The target is a glutaredoxin domain-containing protein from Lenusvirus: MTQKVLTTVYRKDNCSQCRMTLKTMDKYDIHPLIANISDLSDDEIEGLKEKGMGHAPIVTFSYLREDKGVSVSETGLWSGFQVDEIKKLSKLYKDGAKWKNRSSEN

The starting nanobody, numbered sequentially along its chain, is: QVQLQESGGGLVQAGGSLRLSCAASGRTIFLPAQGWFRQAPGKEREFVAAIYRIGGSTNYADSVKGRFTISRDNAKNTVYLQMNSLKPEDTAVYYCAASLLLDIEEYVDYWGQGTQVTVSS

Computed backbone of the complex, before any changes:
């Protein structure tokens, strides 16, 4: 069986929003990979700046979605402590348990 | 959209070395798994090596363990394959691959165009 949803939290030291994000994710049974902001590439940092996402944590996620019988990988991201985004992400984990097929094309 | 571009292929004598590079360009996205596959003439494409962004763990096909090393430059979002002690059976087109999920052997979201490696006797 293959992974249906992947979540990564890029955090930093002394970050209250990072702590609240991880605590809330734990409440919703989301167990992300933990990384540091310093793990972001130069291009990724520049892209985040262009989107106005300059505050830790940076949360990225990828998931499989069925589109007319074909598996498609989708991505998302946000910055900061965002309860509504965590709730939406929790639903993706629940829906991912129903996954049956995957395609390697987008 | 992500584009993967391989470089570093060529002709080399058996026992020699080559280093392949794979640069991700175009639209920036977070790539949790990157790796290499290869396809010899008349054969199916096969997994060679993978590297995972978080933790930096690696995985290799049995046929290349101890001879090939995969590495990643986080700042440049570039993956390398150092190929040592090359054998004629390593002759193939080598493809860079990336997955938005961790199971790159099962899910490949992006493929490079491929670079030819030819190992002569």
């Amino acid at each position: 069986m293959t992974q249906k949803v992947l979540t990564t939290v890029y955090r930093k030291d002394n970050c209250s929003q990072c702590r609240m994000t991880l605590k809330t994710m734990d409440k919703y049974d989301i167990h992300p990979l933990i990384a540091n902001i310093s793990d972001l590439s130069d291009d990724e940092i520049e892209g985040l700046k262009e989107k106005g996402m300059g505050h830790a944590p940076i949360v990225t996620f990828s998931y499989l979605r069925e589109d007319k019988g074909v598996s498609v990988s989708e991505t998302g991201l946000w910055s900061g402590f965002q309860v509504d985004e965590i709730k939406k992400l929790s639903k993706l984990y629940k829906d991912g348990a129903k996954w049956k097929n995957r395609s390697s094309e987008n | 959209q992500v584009q993967l571009q391989e470089s570093g292929g060529g002709l080399v004598q058996a026992g020699g070395s080559l280093r392949l590079s794979c640069a991700a360009s175009g639209r920036t996205i977070f790539l949790p798994a990157q790796g290499w596959f290869r396809q010899a003439p008349g054969k199916e494409r096969e997994f060679v090596a993978a590297i995972y962004r978080i933790g930096g763990s690696t995985n290799y096909a049995d046929s290349v363990k101890g001879r090939f090393t995969i590495s990643r430059d986080n700042a440049k979002n570039t993956v390398y394959l150092q190929m040592n002690s090359l054998k004629p059976e390593d002759t193939a087109v080598y493809y860079c691959a990336a997955s938005l999920l961790l199971d790159i052997e099962e899910y490949v979201d992006y493929w490079g165009q491929g670079t030819q490696v030819t190992v002569s006797s």

All structures and binding effects here are model predictions, so experiments might show something different.

The first round makes two substitutions in the binder, Leu31→Gly in CDR1 and Leu101→Ser in CDR3. With this pair, the nanobody likely ranks far below the starting design, our incumbent, as a binder. Leu31 has no steady contact with the target, while Leu101 rests against the target's Ser62 and Leu64. The variant has no reliable bound structure. Lost packing or a floppier CDR1 could be responsible, and the two cannot be separated here.

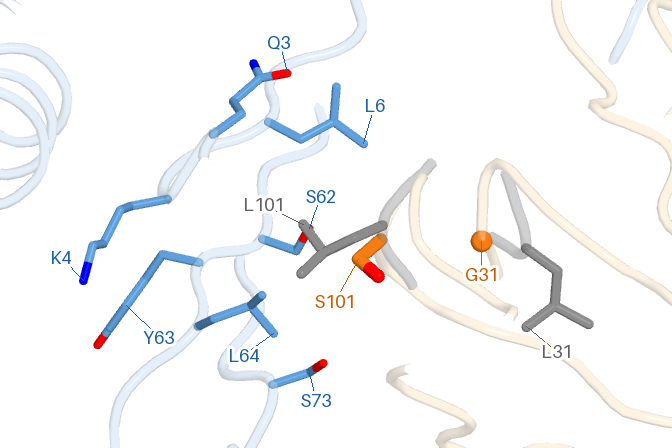
Leu31→Gly and Leu101→Ser, with old side chains in gray, new ones in orange, and target residues including Ser62 and Leu64 in blue. The close-ups each come from a single predicted structure, whose polar contacts are dashed; the text counts only contacts that most of the models share.

Next come Phe30→Thr in CDR1 and Leu100→Thr in CDR3: probably a neutral change, so the incumbent stays. Phe30 sits among the target's Tyr10, Leu40, Glu44, Leu48 and Thr60, whereas Thr30 meets the target's Thr75 in a shifted pose. Position 100 keeps its backbone hydrogen bond to target Ser62 and its contact with Thr75, but leaves Ser73. New hydrogen bonds, from binder Arg27 to target Thr75 and binder Thr28 to target Glu44, may offset the losses, which include binder Arg53's bond to the target's Asp39 backbone.

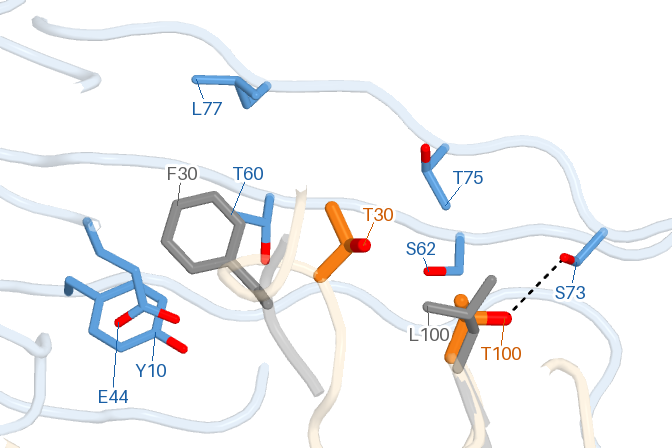
Phe30→Thr and Leu100→Thr, with the target's Tyr10, Glu44, Ser62 and Thr75.

According to the structural model, Leu101→Ile in CDR3 decreases binding to the target. Isoleucine still reaches the target's Leu64 but gives up Ser62. The two side chains are the same size and similarly greasy, so shape is the likely issue: isoleucine branches right next to the backbone.

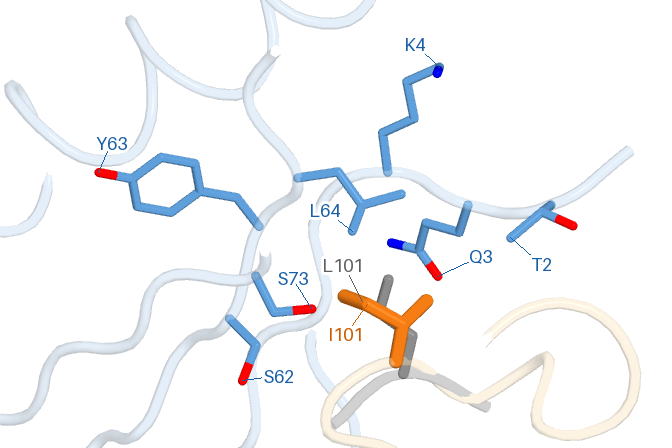
Leu101→Ile, with the target's Ser62, Tyr63 and Leu64.

Farther along CDR3, take the Tyr107→Val variant versus the incumbent: they are predicted to bind about the same. Tyrosine lies against the target's Leu64, while valine only grazes the target's Ser73. The aromatic ring seems dispensable, but with nothing gained, tyrosine stays.

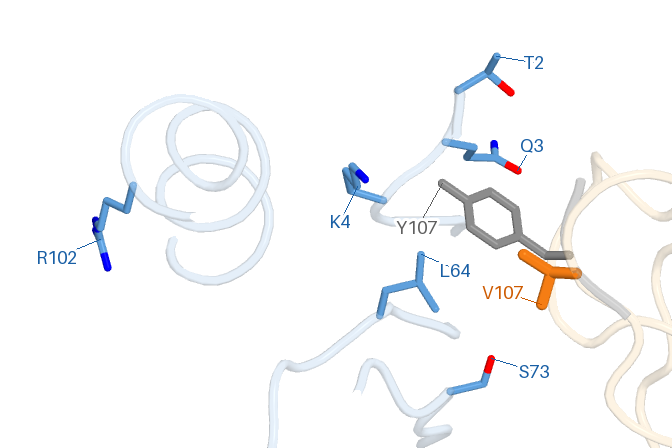
Tyr107→Val, with the target's Lys4, Leu64 and Ser73.

With Tyr107→Gly applied, binding is presumably much reduced. The side chain that meets the target's Leu64 is gone, and the binder can no longer be placed with confidence. Valine gives up that same contact at no evident cost, so the trouble may be that glycine leaves CDR3 too flexible or poorly supported.

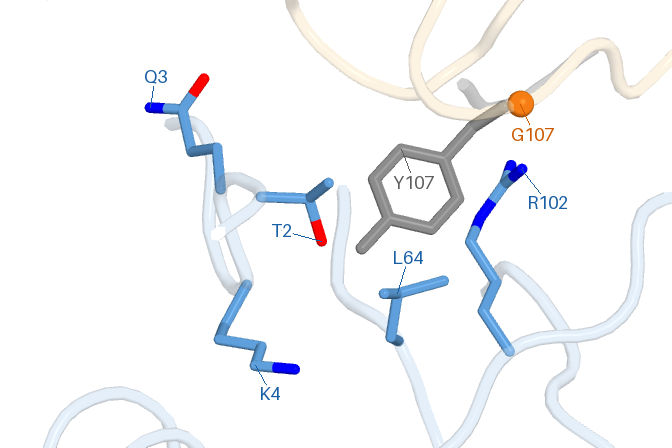
Tyr107→Gly laid onto the incumbent's pose, with the target's Lys4 and Leu64.

With Phe30→Lys in CDR1 and Leu102→Ile in CDR3, the binder likely ranks far below the incumbent. Phe30 normally occupies the patch around the target's Leu40 and Leu48, and binder Leu102 touches target Leu6. No convincing complex emerges for the variant. Burying lysine's charge could be costly, though the reshaped side chain at 102 may also contribute.

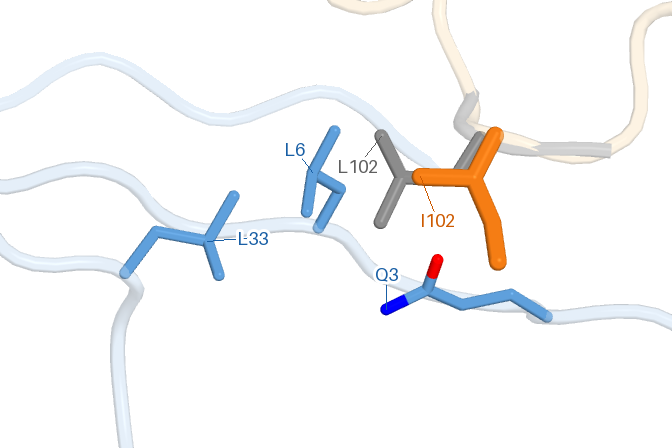
Leu102→Ile laid onto the incumbent's pose, with the target's Gln3, Leu6 and Leu33.

Now Phe30→Arg on its own: probably a far worse binder. Arginine might seem a natural partner for the target's Glu44, yet the variant finds no dependable docking position. The phenyl ring also touches the target's Tyr10, Leu40, Leu48 and Thr60, which suggests that this patch suits an uncharged side chain despite the nearby acid.

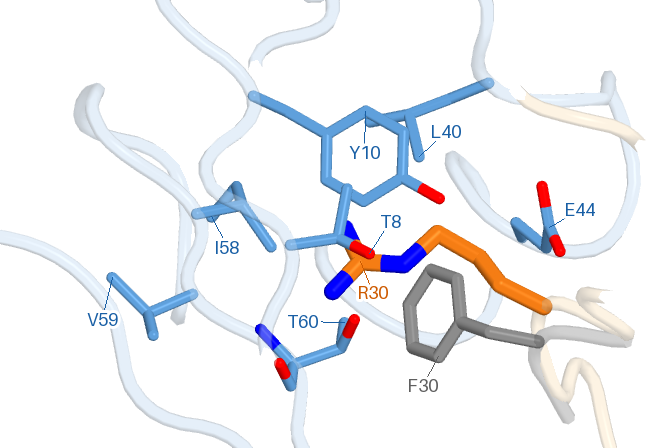
Phe30→Arg laid onto the incumbent's pose, with the target's Tyr10, Leu40, Glu44 and Thr60.

In the structural model, Arg53→Phe in CDR2 sharply decreases binding. Arginine hydrogen-bonds to the target's Tyr10 and Asp39 backbone and forms a salt bridge with its Glu44. Phenylalanine has neither the charge nor the hydrogen-bond donors for that job, which plausibly explains why the variant's placement becomes uncertain.

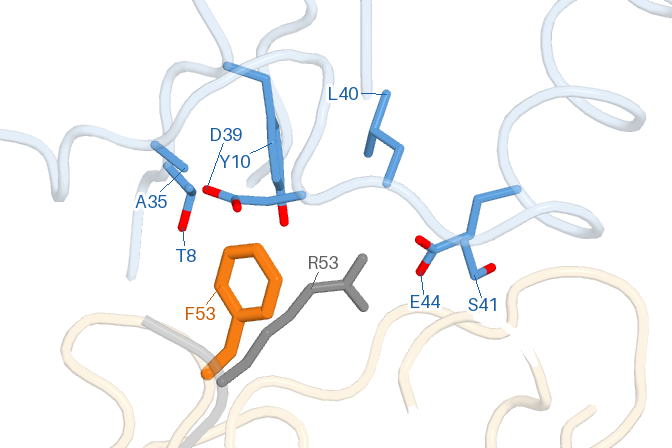
Arg53→Phe laid onto the incumbent's pose, with the target's Tyr10, Asp39 and Glu44.

Back in CDR3, compare Leu101→Val with the incumbent: the variant is predicted to bind more weakly. Like isoleucine, valine holds on to the target's Leu64 and loses Ser62. Both branch at the beta carbon, and neither appears able to span the surface that leucine covers.

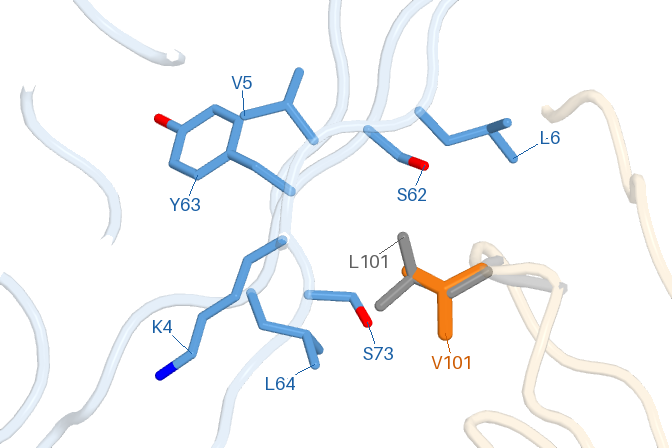
Leu101→Val, with the target's Ser62, Tyr63 and Leu64.

With Leu101→Gln and Tyr107→Asp applied together in CDR3, binding is presumably greatly reduced. Both original residues lean on the target's Leu64, and the variant yields no trustworthy bound arrangement. An amide and an acid would be poor company for a leucine, although this round cannot say which matters more.

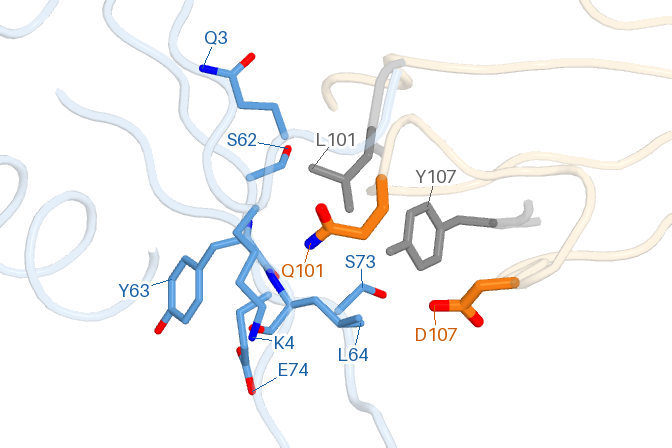
Leu101→Gln and Tyr107→Asp, with the target's Lys4, Ser62 and Leu64.

With Leu101→Phe, the nanobody likely ranks above the incumbent as a binder. The ring keeps leucine's contacts with the target's Ser62 and Leu64 and extends to its Lys4, Val5 and Tyr63. A broad, flat side chain seems to cover these strands better than leucine, isoleucine or valine can. Phe101 is carried forward in the new incumbent.

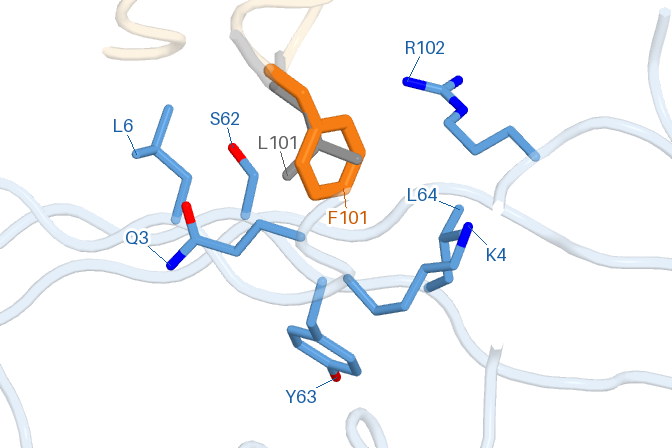
Leu101→Phe, with the target's Lys4, Ser62, Tyr63 and Leu64.

On that background comes Phe30→Val in CDR1: probably a much worse binder. In the incumbent, the ring nestles against the target's Glu44, Leu48 and Thr60, while the valine variant has no clear binding mode. Being hydrophobic is apparently not enough. Similarly sized threonine is tolerated in the earlier round, but with a second substitution and a shifted pose, so shrinking this residue may work only when other contacts compensate.

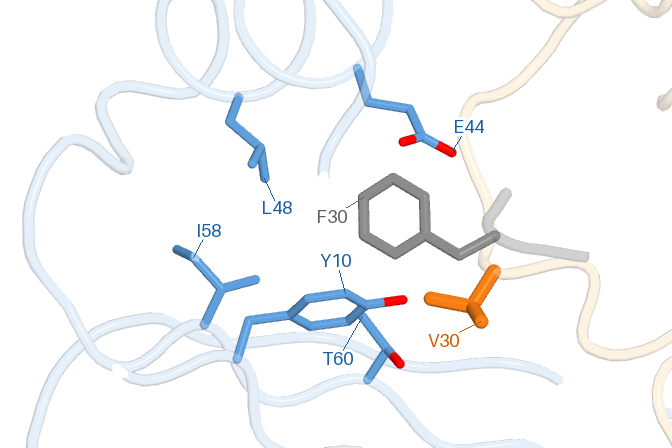
Phe30→Val laid onto the incumbent's pose, with the target's Glu44, Leu48 and Thr60.

According to the model, combining Phe30→Arg with Phe101→Trp greatly decreases binding. The substitutions replace the rings facing the target's Leu48 patch and its Ser62 to Leu64 stretch, and no credible complex results. Arg30 alone is already very damaging in the earlier background, so this says little about tryptophan at 101.

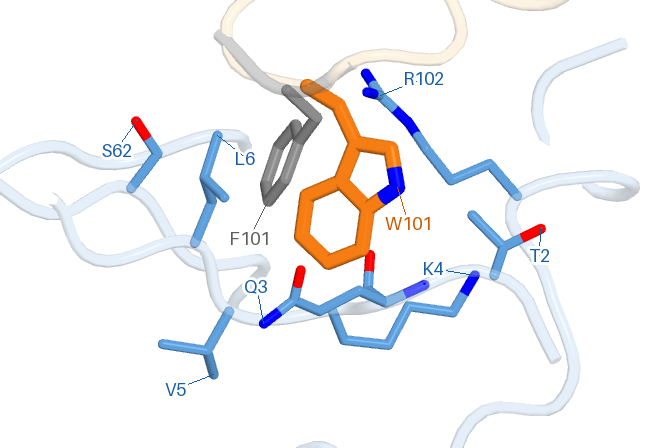
Phe101→Trp laid onto the incumbent's pose, with the target's Lys4, Val5, Leu6 and Ser62.

Next, the CDR3 variant Leu102→Phe versus the incumbent: the variant is expected to bind far more weakly. Phenylalanine retains leucine's contact with the target's Leu6 and adds its Leu33, so the contacts do not explain the drop. Touching more of the target is no guarantee of a better design.

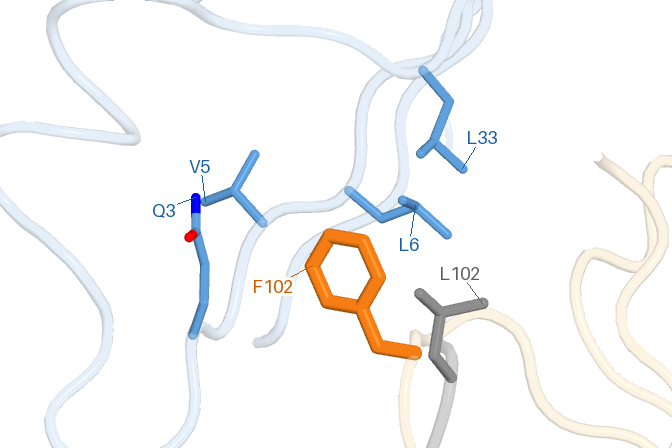
Leu102→Phe, with the target's Leu6 and Leu33.

With Leu102→Trp in place, binding is presumably much reduced. The bulky indole trades the target's Leu6 for Leu33, and over in CDR2, binder Arg53 loses its hydrogen bond to target Tyr10. Both aromatic replacements fare badly, suggesting that position 102 does not accommodate a ring as its neighbor does.

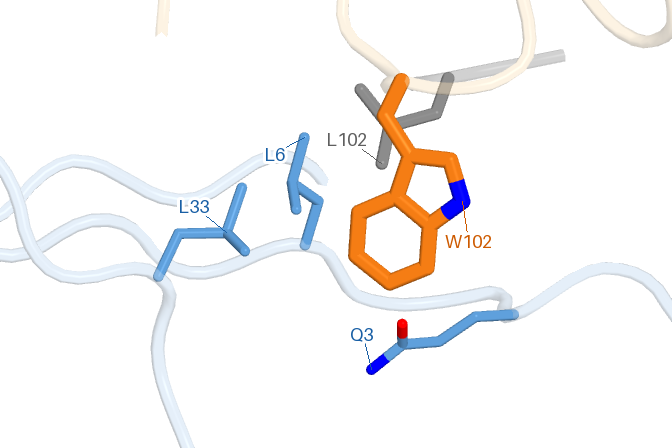
Leu102→Trp, with the target's Gln3, Leu6 and Leu33.

With Ile54→Val in CDR2, the binder likely ranks above the incumbent. Isoleucine touches the target's Thr8 and Leu33, whereas valine, one carbon smaller, sits against Leu33 and Ala35. The trimmed side chain may fit more comfortably along this strand while staying hydrophobic. Val54 joins Phe101 in the incumbent.

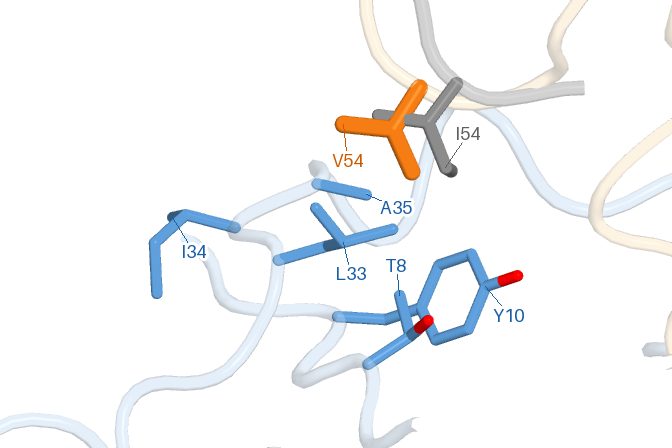
Ile54→Val, with the target's Thr8, Leu33 and Ala35.

Also in CDR2, Ser57→Gly: probably a neutral change. Neither residue makes lasting contact with the target, which is consistent with a position outside the interface. The incumbent keeps its serine.

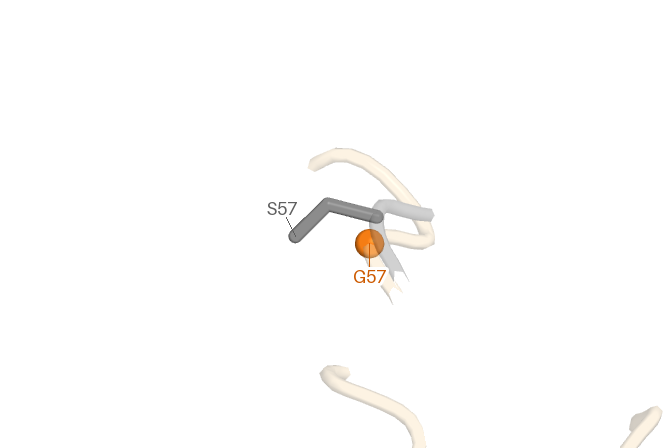
Ser57→Gly, with no target residue close enough to be drawn.

According to the structural model, Tyr52→Leu in CDR2 together with Asp109→Asn in CDR3 increases binding, and both are kept. Position 52 has no steady target contact before or after. Asn109 preserves the hydrogen bond to target Ser73 but, being neutral, loses the salt bridge that Asp109 makes with target Arg102 in the incumbent.

The pose also shifts. Binder Arg27 leaves the target's Asp43 and Glu50 to hydrogen-bond with its Thr75, binder Thr28 swaps contact with target Gly47 for a hydrogen bond to Glu44, and binder Ile29 settles against target Leu40. This reseating of CDR1 may account for the gain, but neither substitution can be credited alone.

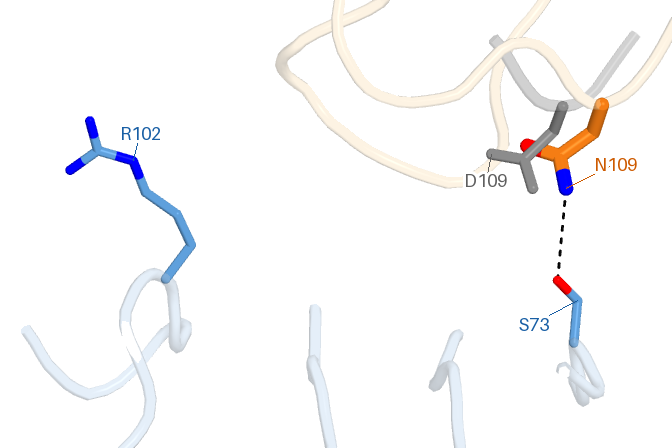
Asp109→Asn, with the target's Ser73 and Arg102.

The best design overall carries Tyr52→Leu, Ile54→Val, Leu101→Phe and Asp109→Asn. It has a confidently modelled interface and is predicted to bind far better than the start. Its sequence is: QVQLQESGGGLVQAGGSLRLSCAASGRTIFLPAQGWFRQAPGKEREFVAAILRVGGSTNYADSVKGRFTISRDNAKNTVYLQMNSLKPEDTAVYYCAASLFLDIEEYVNYWGQGTQVTVSS

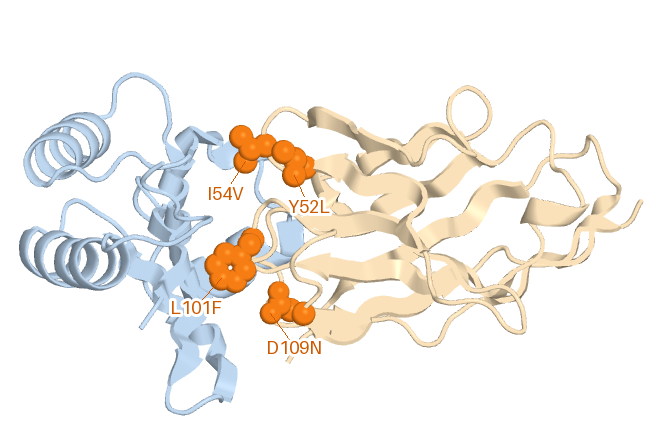
The whole final complex, with the target in pale blue, the binder in pale orange, and side chains that differ from the start as orange spheres.

For this target, the predictions favor a binder that lays a hydrophobic CDR3 across the strands. Phenylalanine is the best residue tried at 101, covering the target's Lys4 and Ser62 to Leu64, while leucine suits 102, against target Leu6. Position 100 bonds to target Ser62 through its backbone, and 109 offers a polar group to target Ser73 without needing a charge. Position 107 accepts tyrosine or valine, and beside it Glu106, never varied, pairs with target Lys4.

In CDR2, they favor arginine at 53, facing the target's acidic Asp39 and Glu44, and a compact valine at 54, against its Leu33 and Ala35. In CDR1, phenylalanine is the safest choice at 30, although its partners depend on the pose. In the best design, binder Ile29 occupies the target's Leu40 and Leu48 patch, and Phe30 lies against the target's Thr60 and Thr75 to Leu77.

The predictions argue against arginine or valine at 30, phenylalanine at 53, beta-branched residues at 101, aromatic rings at 102 and glycine at 107. Lysine at 30, serine or glutamine at 101 and aspartate at 107 are also suspect, though each is tested only alongside another substitution.